# Designing an antibody Fv against a DUF1830 protein

An exposed loop poses a mixed chemical problem: its backbone needs hydrogen-bond partners when buried, its nonpolar side chains need cover, and its charges need compensation. This site, on a DUF1830 domain-containing protein from Cyanobacteriota, combines such a loop with neighbouring strand and helix surfaces. All structures and binding outcomes here are computed, not measured.

Target sequence: MDLELSYKRYQLDIPRGIWQEFFAQLTDEHRGRLITVKQLDQELGDFNVLCQKPLFSITYDQPDHSNDLMVTVNRFLGTREAVYAHRIVSPQAVSIVTDEDGAIQSCTITDEDYAQTVISFQFQRLSPPGGF

Starting Fv: VH: QVQLQQSGAELVKPGASVKLSCKASGYTFTSGQMQWVKQRPGQGLEWIGEIDTGNGRTNYNQKFKGKATLTVDTSSSTAYMQLSSLTSEDSAVYYCANLLHAPTYWGQGTTLTVSS VL: DVVMTQTPLSLPVSLGDQASISCRSSQSPKRFKLLFLPHWYLQKPGQSPKLLIYKVSDRASGVPDRFSGSGSGTDFTLKISRVEAEDLGVYFCSQYYLSIWTFGGGTKLEIK

The predicted pose of the binder on its target:
Amino acid sequence: MDLELSYKRYQLDIPRGIWQEFFAQLTDEHRGRLITVKQLDQELGDFNVLCQKPLFSITYDQPDHSNDLMVTVNRFLGTREAVYAHRIVSPQAVSIVTDEDGAIQSCTITDEDYAQTVISFQFQRLSPPGGF
Amino acid sequence: QVQLQQSGAELVKPGASVKLSCKASGYTFTSGQMQWVKQRPGQGLEWIGEIDTGNGRTNYNQKFKGKATLTVDTSSSTAYMQLSSLTSEDSAVYYCANLLHAPTYWGQGTTLTVSS
Amino acid sequence: DVVMTQTPLSLPVSLGDQASISCRSSQSPKRFKLLFLPHWYLQKPGQSPKLLIYKVSDRASGVPDRFSGSGSGTDFTLKISRVEAEDLGVYFCSQYYLSIWTFGGGTKLEIK
């Protein structure tokens, strides 16, 4: 009998109509948490855009504005100014992966060219029920 | 001002199909989801499904899979629902609704009568 | 499957009375609370439903303050402090959760 280490992960699609509020709350709950941003592109391959940087904000501007999603980080943990931004133009889908308690592990944004941006959240203790 | 203007009443025979429309104005059509709801006379509200107006992705109530097909035309800001293989059980008022986080807007409803 | 259980089904009142309508969700929204959107709608005779209360307790524009919503977990309540003739109709609770929209069975508010 094999000893199996098992943990469940859940994938959820985030409805477009709540993206702005969803990312605002995600930002408020995780500001300063280390994130890695990876781009998955069918033609260019996979590569890291940002590696282990403190999250400053994730914001979505609706289609009557820029219709983009902006991931902004601090240069170093403890600084309060955003120094890098990664822009995702015309996002088409947003999904998240969580553990059993709803703690976020990653967020995937698919754009109109089907390229994917994966935001990975560094290990953190489980969130209370009702959180992201 | 947000408006959802639905197509006019339909009288159709059993076995036919019908395509209902919902034209949106007063907001950016591609910013959310369009919902469709059925209400039979004297009955409650029954969710049919939704379509993401930005990418055309749909979610259906399992009861309506195979019955309803949701589409959008972003150039005319119009959502459509096709109902197939009509029976008398499909006679109802059908609403479209813009279920943004808030506020929610409803169309005026389209009455469908399926009669031999 | 999420079920919204609404009580009572019929609520006869006199004008000026307080009215209270209860709604219970079969599922707790503990995970992904932001994705849980309980709303209340009023459908007057011959009209489409109209938003009355969103996110448990927030009144829609133009809704009088005699309407109040409250609740947490699985239990939600709509109260009307002094019923007026314009308040008559069918009240629906609803939940939009994880891309599924579910309605309660409705409460008909009517004059005794």

Numbering is sequential along each chain. Initially, heavy-chain Q33 and D52 and light-chain L35 and Y96 meet the target loop from P15 to I18. Each design is compared with its parent, the best design so far.

## Design 1: heavy-chain S31D

The predicted effect of heavy-chain S31D on binding is a large reduction. The serine, in CDR-H1, rests against target P63, whereas the variant has no reliable bound arrangement. Aspartate may be unwelcome near target D64, or simply fit less well than the smaller serine.

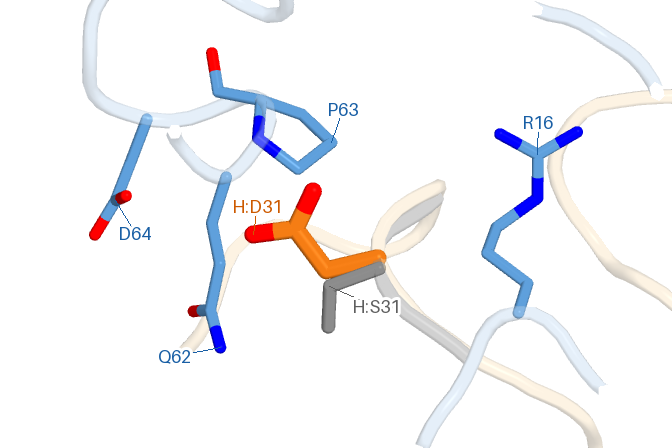
Heavy-chain S31D overlaid on the parent's pose, with the old side chain gray, the new one orange, and target R16, Q62, P63 and D64 blue. Dashes in these pictures mark polar contacts in a single prediction; the text goes by what most predictions agree on, which may be fewer bonds.

## Design 2: heavy-chain T28P, light-chain K30I and F32P

Modelling places these replacements far below the parent. Heavy-chain T28 originally lies against target P63. In CDR-L1, light-chain K30 grazes target G131, and light-chain F32 covers target L12, I96 and T98. The variant cannot be placed with confidence. The prolines may distort their loops, and an aromatic surface is lost, but the causes cannot be separated.

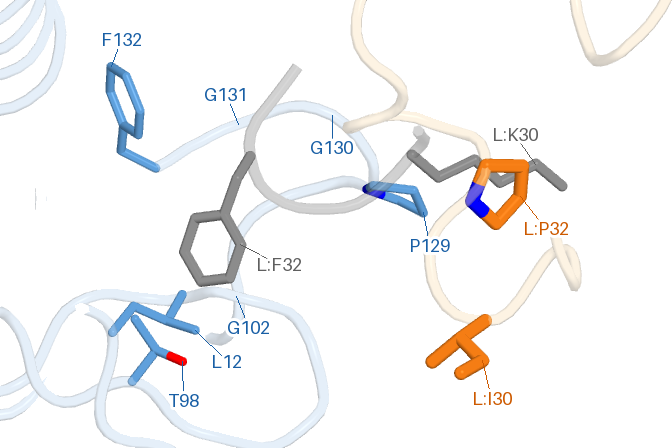
Light-chain F32P and K30I overlaid on the parent's pose, near target L12, T98 and G131.

## Design 3: heavy-chain R57K

Heavy-chain R57K brings a predicted gain in complex formation. The CDR-H2 arginine only brushes target D13 and A93, while lysine forms a salt bridge with D13. Both are positive, so the advantage probably lies in geometry. Although light-chain R31 loses its packing against target G102, this design becomes the parent.

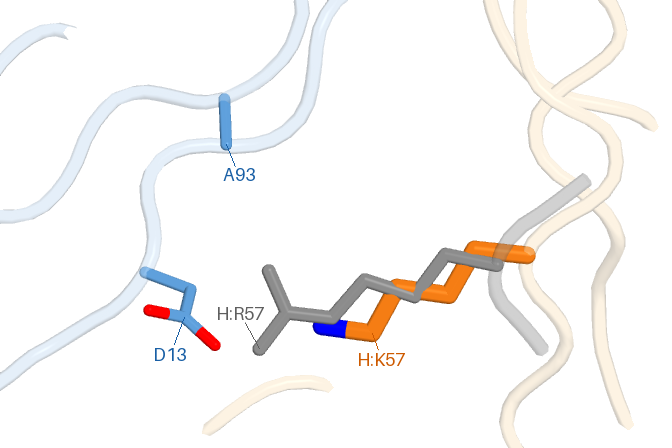
Heavy-chain R57K with target D13 and A93.

## Design 4: heavy-chain Q33N

Heavy-chain Q33N is predicted to destabilize the complex. The CDR-H1 glutamine lies against target P15 and R16 and hydrogen-bonds to the G17 backbone. Asparagine, one methylene shorter, only skims these residues and apparently falls short in this setting. Light-chain R31 regains target G102, but the parent stays.

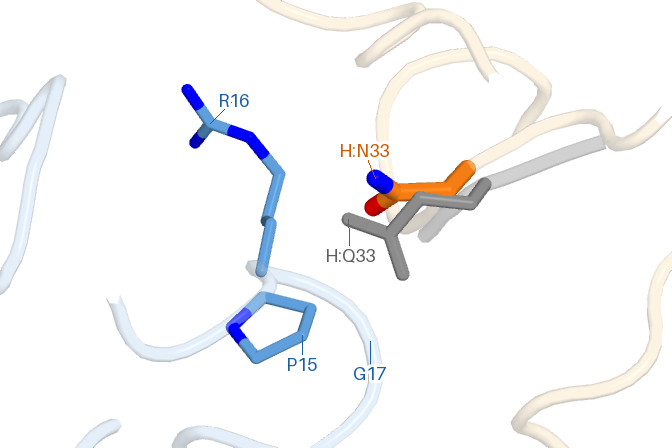
Heavy-chain Q33N with target P15, R16 and G17.

## Design 5: heavy-chain Q33D and L100I, light-chain K33T

With these replacements, the binder is expected to underperform the parent badly. In the parent, heavy-chain Q33 bonds to the target G17 backbone, heavy-chain L100 in CDR-H3 covers target P15 and I18, and light-chain K33 has no steady partner. No dependable pose emerges. A new charge or altered branching beside the target loop could be responsible.

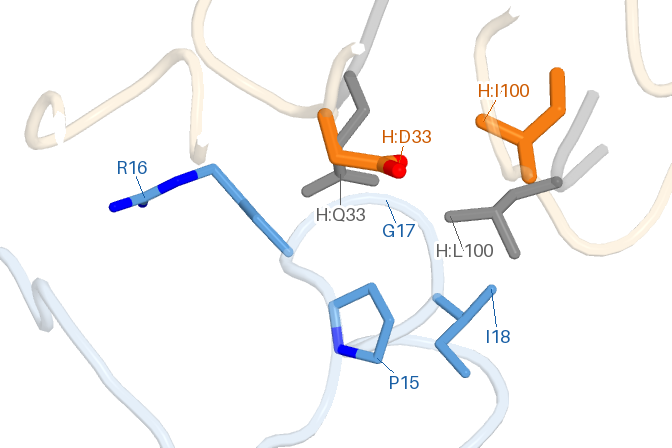
Heavy-chain Q33D and L100I with target P15, R16, G17 and I18.

## Design 6: heavy-chain Q33N and P103K, light-chain Y97F

The computed effect of this combination is a large improvement, making it the parent. Heavy-chain N33 keeps the glutamine's packing and hydrogen-bonds to the backbone of target R16 as well as G17. Heavy-chain L99 gains packing against target I18, and heavy-chain H101 gains hydrogen bonds to target Q62 and, backbone to backbone, G17. A salt bridge between light-chain K55 and target E21 is lost.

Neither heavy-chain position 103 nor light-chain position 97 steadily touches the target, before or after. Yet their replacements are all that distinguishes this design from design 4, so one or both may help indirectly, perhaps by repositioning the CDR3 loops.

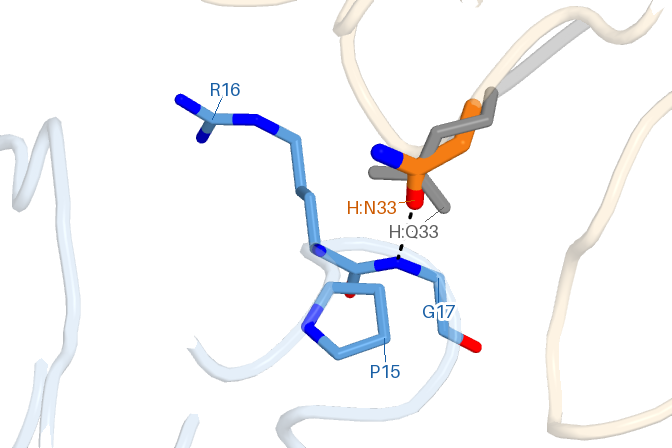
Heavy-chain Q33N with target P15, R16 and G17.

## Design 7: heavy-chain G54D, L99Y and L100V

Prediction ranks these replacements far below the parent. Heavy-chain D54 forms a salt bridge with target R16, which glycine only grazed. However, heavy-chain Y99 keeps only target I18 of the P15, G17 and I18 patch that leucine covered, and heavy-chain position 100 remains marginal. Heavy-chain N33 also loses packing against target R16, and heavy-chain T28 against target P63. The added salt bridge apparently cannot repay the disturbed fit.

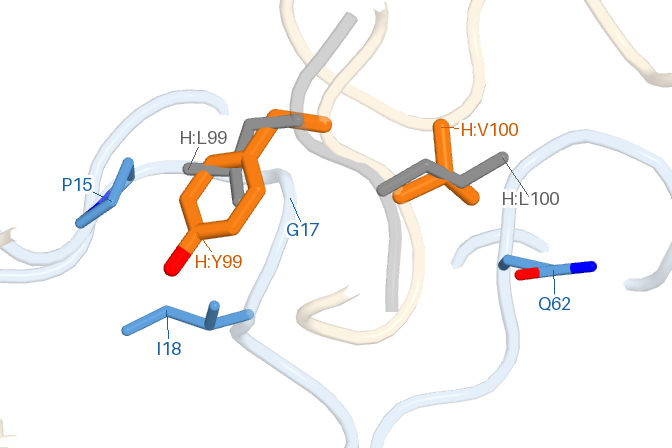
Heavy-chain L99Y and L100V with target P15, G17, I18 and Q62.

## Design 8: heavy-chain N33Y, K57R and L100I

These replacements cause a large predicted loss in complex formation. Tyrosine removes the amide that bonds to the target R16 and G17 backbone, arginine displaces the lysine paired with target D13, and isoleucine alters a glancing contact with target G17 and Q62. The pose is uncertain, so crowding by tyrosine is only one plausible cause.

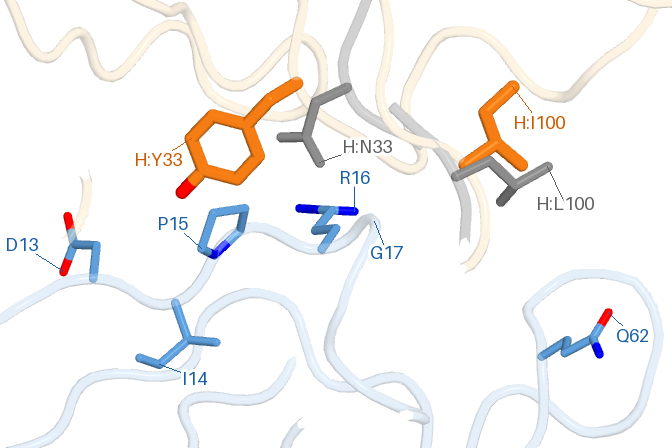
Heavy-chain N33Y and L100I with target D13 through G17 and Q62.

## Design 9: heavy-chain D52Y and L99M, light-chain Y96K

This combination strongly destabilizes the modelled complex. In the parent, heavy-chain D52 forms a salt bridge with target R16, while heavy-chain L99 and light-chain Y96 both press against target P15. The variant finds no convincing placement. Removing the arginine's counter-charge and bringing lysine to a nonpolar contact may both cost something.

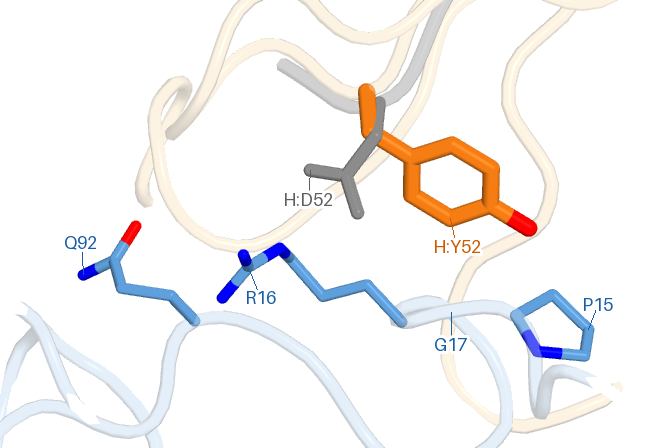
Heavy-chain D52Y overlaid on the parent's pose, with target P15, R16, G17 and Q92.

## Design 10: heavy-chain S31H

With heavy-chain S31H, the binder is predicted to underperform the parent. Serine sits against target P63, whereas histidine merely brushes target R16, G17, Q62 and N67. Heavy-chain T28 also loses target P63. Together with design 1, this suggests a preference for small size that charge alone does not explain.

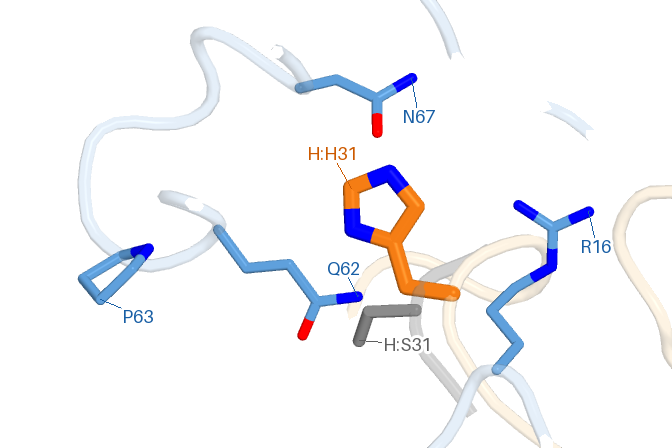
Heavy-chain S31H with target R16, Q62, P63 and N67.

## Design 11: heavy-chain L100Y, light-chain K30S and L98G

Modelling places this set above the parent, and all three replacements carry forward. Heavy-chain Y100 hydrogen-bonds to target Q62, which leucine hardly reached. Heavy-chain H101 gains packing against target Q20 and E21 and a hydrogen bond to Q20. Light-chain S30 skims target D101 and G102 where lysine had no steady contact, and light-chain G98 gives up most of leucine's contact with target L12. The richer CDR-H3 network may explain the gain, though no replacement is isolated.

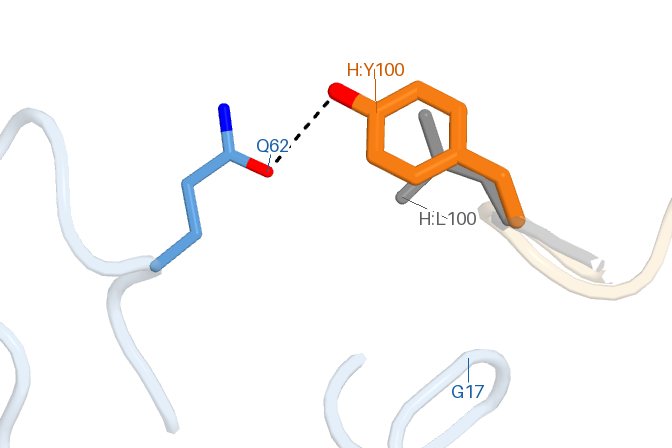
Heavy-chain L100Y with target G17 and Q62.

## Design 12: heavy-chain L99D

The expected effect of heavy-chain L99D is a large reduction in binding. Leucine covers target P15, G17 and I18, while aspartate only grazes the first two. Heavy-chain N33 also loses its packing against target P15 and its bonds to the target backbone. A carboxylate is costly to bury on a nonpolar patch, and the mismatch seems to spread to neighbouring contacts.

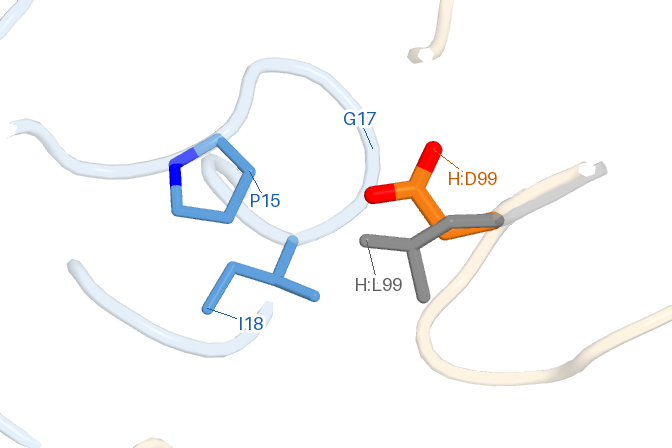
Heavy-chain L99D with target P15, G17 and I18.

## Design 13: heavy-chain S31E and Y100S, light-chain L34G

Computation ranks these replacements far below the parent. Glutamate adds bulk and charge where serine lightly touches target Q62 and P63. Heavy-chain S100 probably cannot reach the tyrosine's partner, target Q62, and glycine deletes the side chain resting on target Q25. Without a trustworthy pose, these explanations remain tentative.

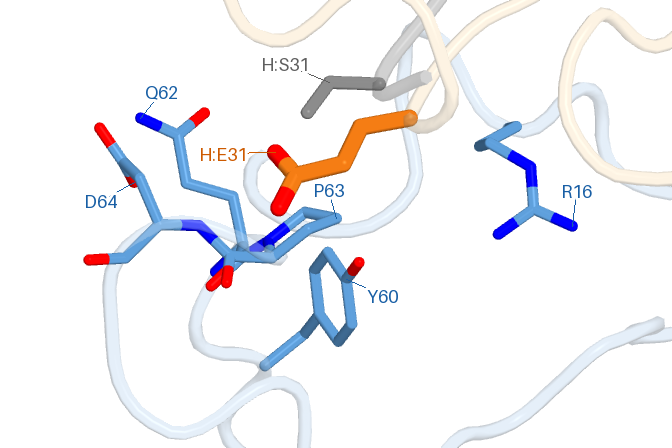
Heavy-chain S31E overlaid on the parent's pose, with target R16, Y60, Q62, P63 and D64.

## Design 14: heavy-chain S31R, G32L and N33L

These CDR-H1 replacements bring a large predicted loss in complex formation. Two small residues that skim target R16 and G17 become bulky, and leucine cannot reproduce asparagine's side-chain hydrogen bonds to that backbone. Crowding and lost polar pairing are plausible causes, but no reliable structure distinguishes them.

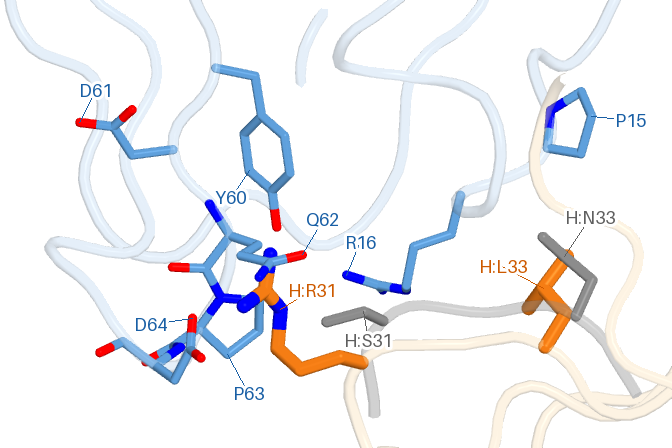
Heavy-chain S31R and N33L overlaid on the parent's pose, with target P15, R16 and Y60 through D64.

## The resulting Fv

Design 11 is the overall best, predicted to bind far better than the start. It carries heavy-chain Q33N, R57K, L100Y and P103K, with light-chain K30S, Y97F and L98G.

Final sequence: VH: QVQLQQSGAELVKPGASVKLSCKASGYTFTSGNMQWVKQRPGQGLEWIGEIDTGNGKTNYNQKFKGKATLTVDTSSSTAYMQLSSLTSEDSAVYYCANLYHAKTYWGQGTTLTVSS VL: DVVMTQTPLSLPVSLGDQASISCRSSQSPSRFKLLFLPHWYLQKPGQSPKLLIYKVSDRASGVPDRFSGSGSGTDFTLKISRVEAEDLGVYFCSQYFGSIWTFGGGTKLEIK

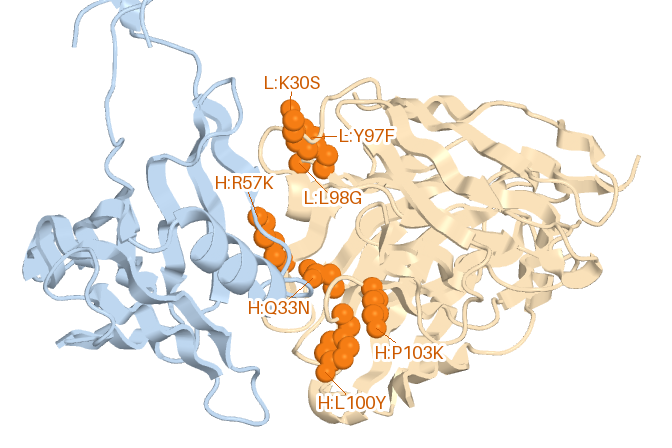
The whole final complex, with the target pale blue, the binder pale orange and side chains that differ from the start as orange spheres.

## What this target wants

The predictions favor a close fit around the target loop from P15 to I18. In the confidently modelled final interface, heavy-chain N33 supplies an amide for its backbone, heavy-chain L99 and light-chain Y96 provide nonpolar cover, and the backbone of heavy-chain H101 and A102 bonds to target G17. Asparagine is favored over glutamine only alongside its companion replacements.

Around this centre, the favored designs pair heavy-chain D52 with target R16 and heavy-chain K57 with target D13. Polar groups on heavy-chain Y100 and H101 engage target Q62, with the histidine also reaching target Q20 and E21. Hydrophobic light-chain F32 and L34 cover the target helix, while light-chain L35 and F97 meet target I14 and L12.

The predictions argue against enlarging heavy-chain S31 or putting an acid at heavy-chain position 99. Less directly, since the evidence comes from combined replacements, they disfavor bulky hydrophobic residues at heavy-chain position 33, loss of the heavy-chain D52 charge, and prolines at CDR1 contact positions.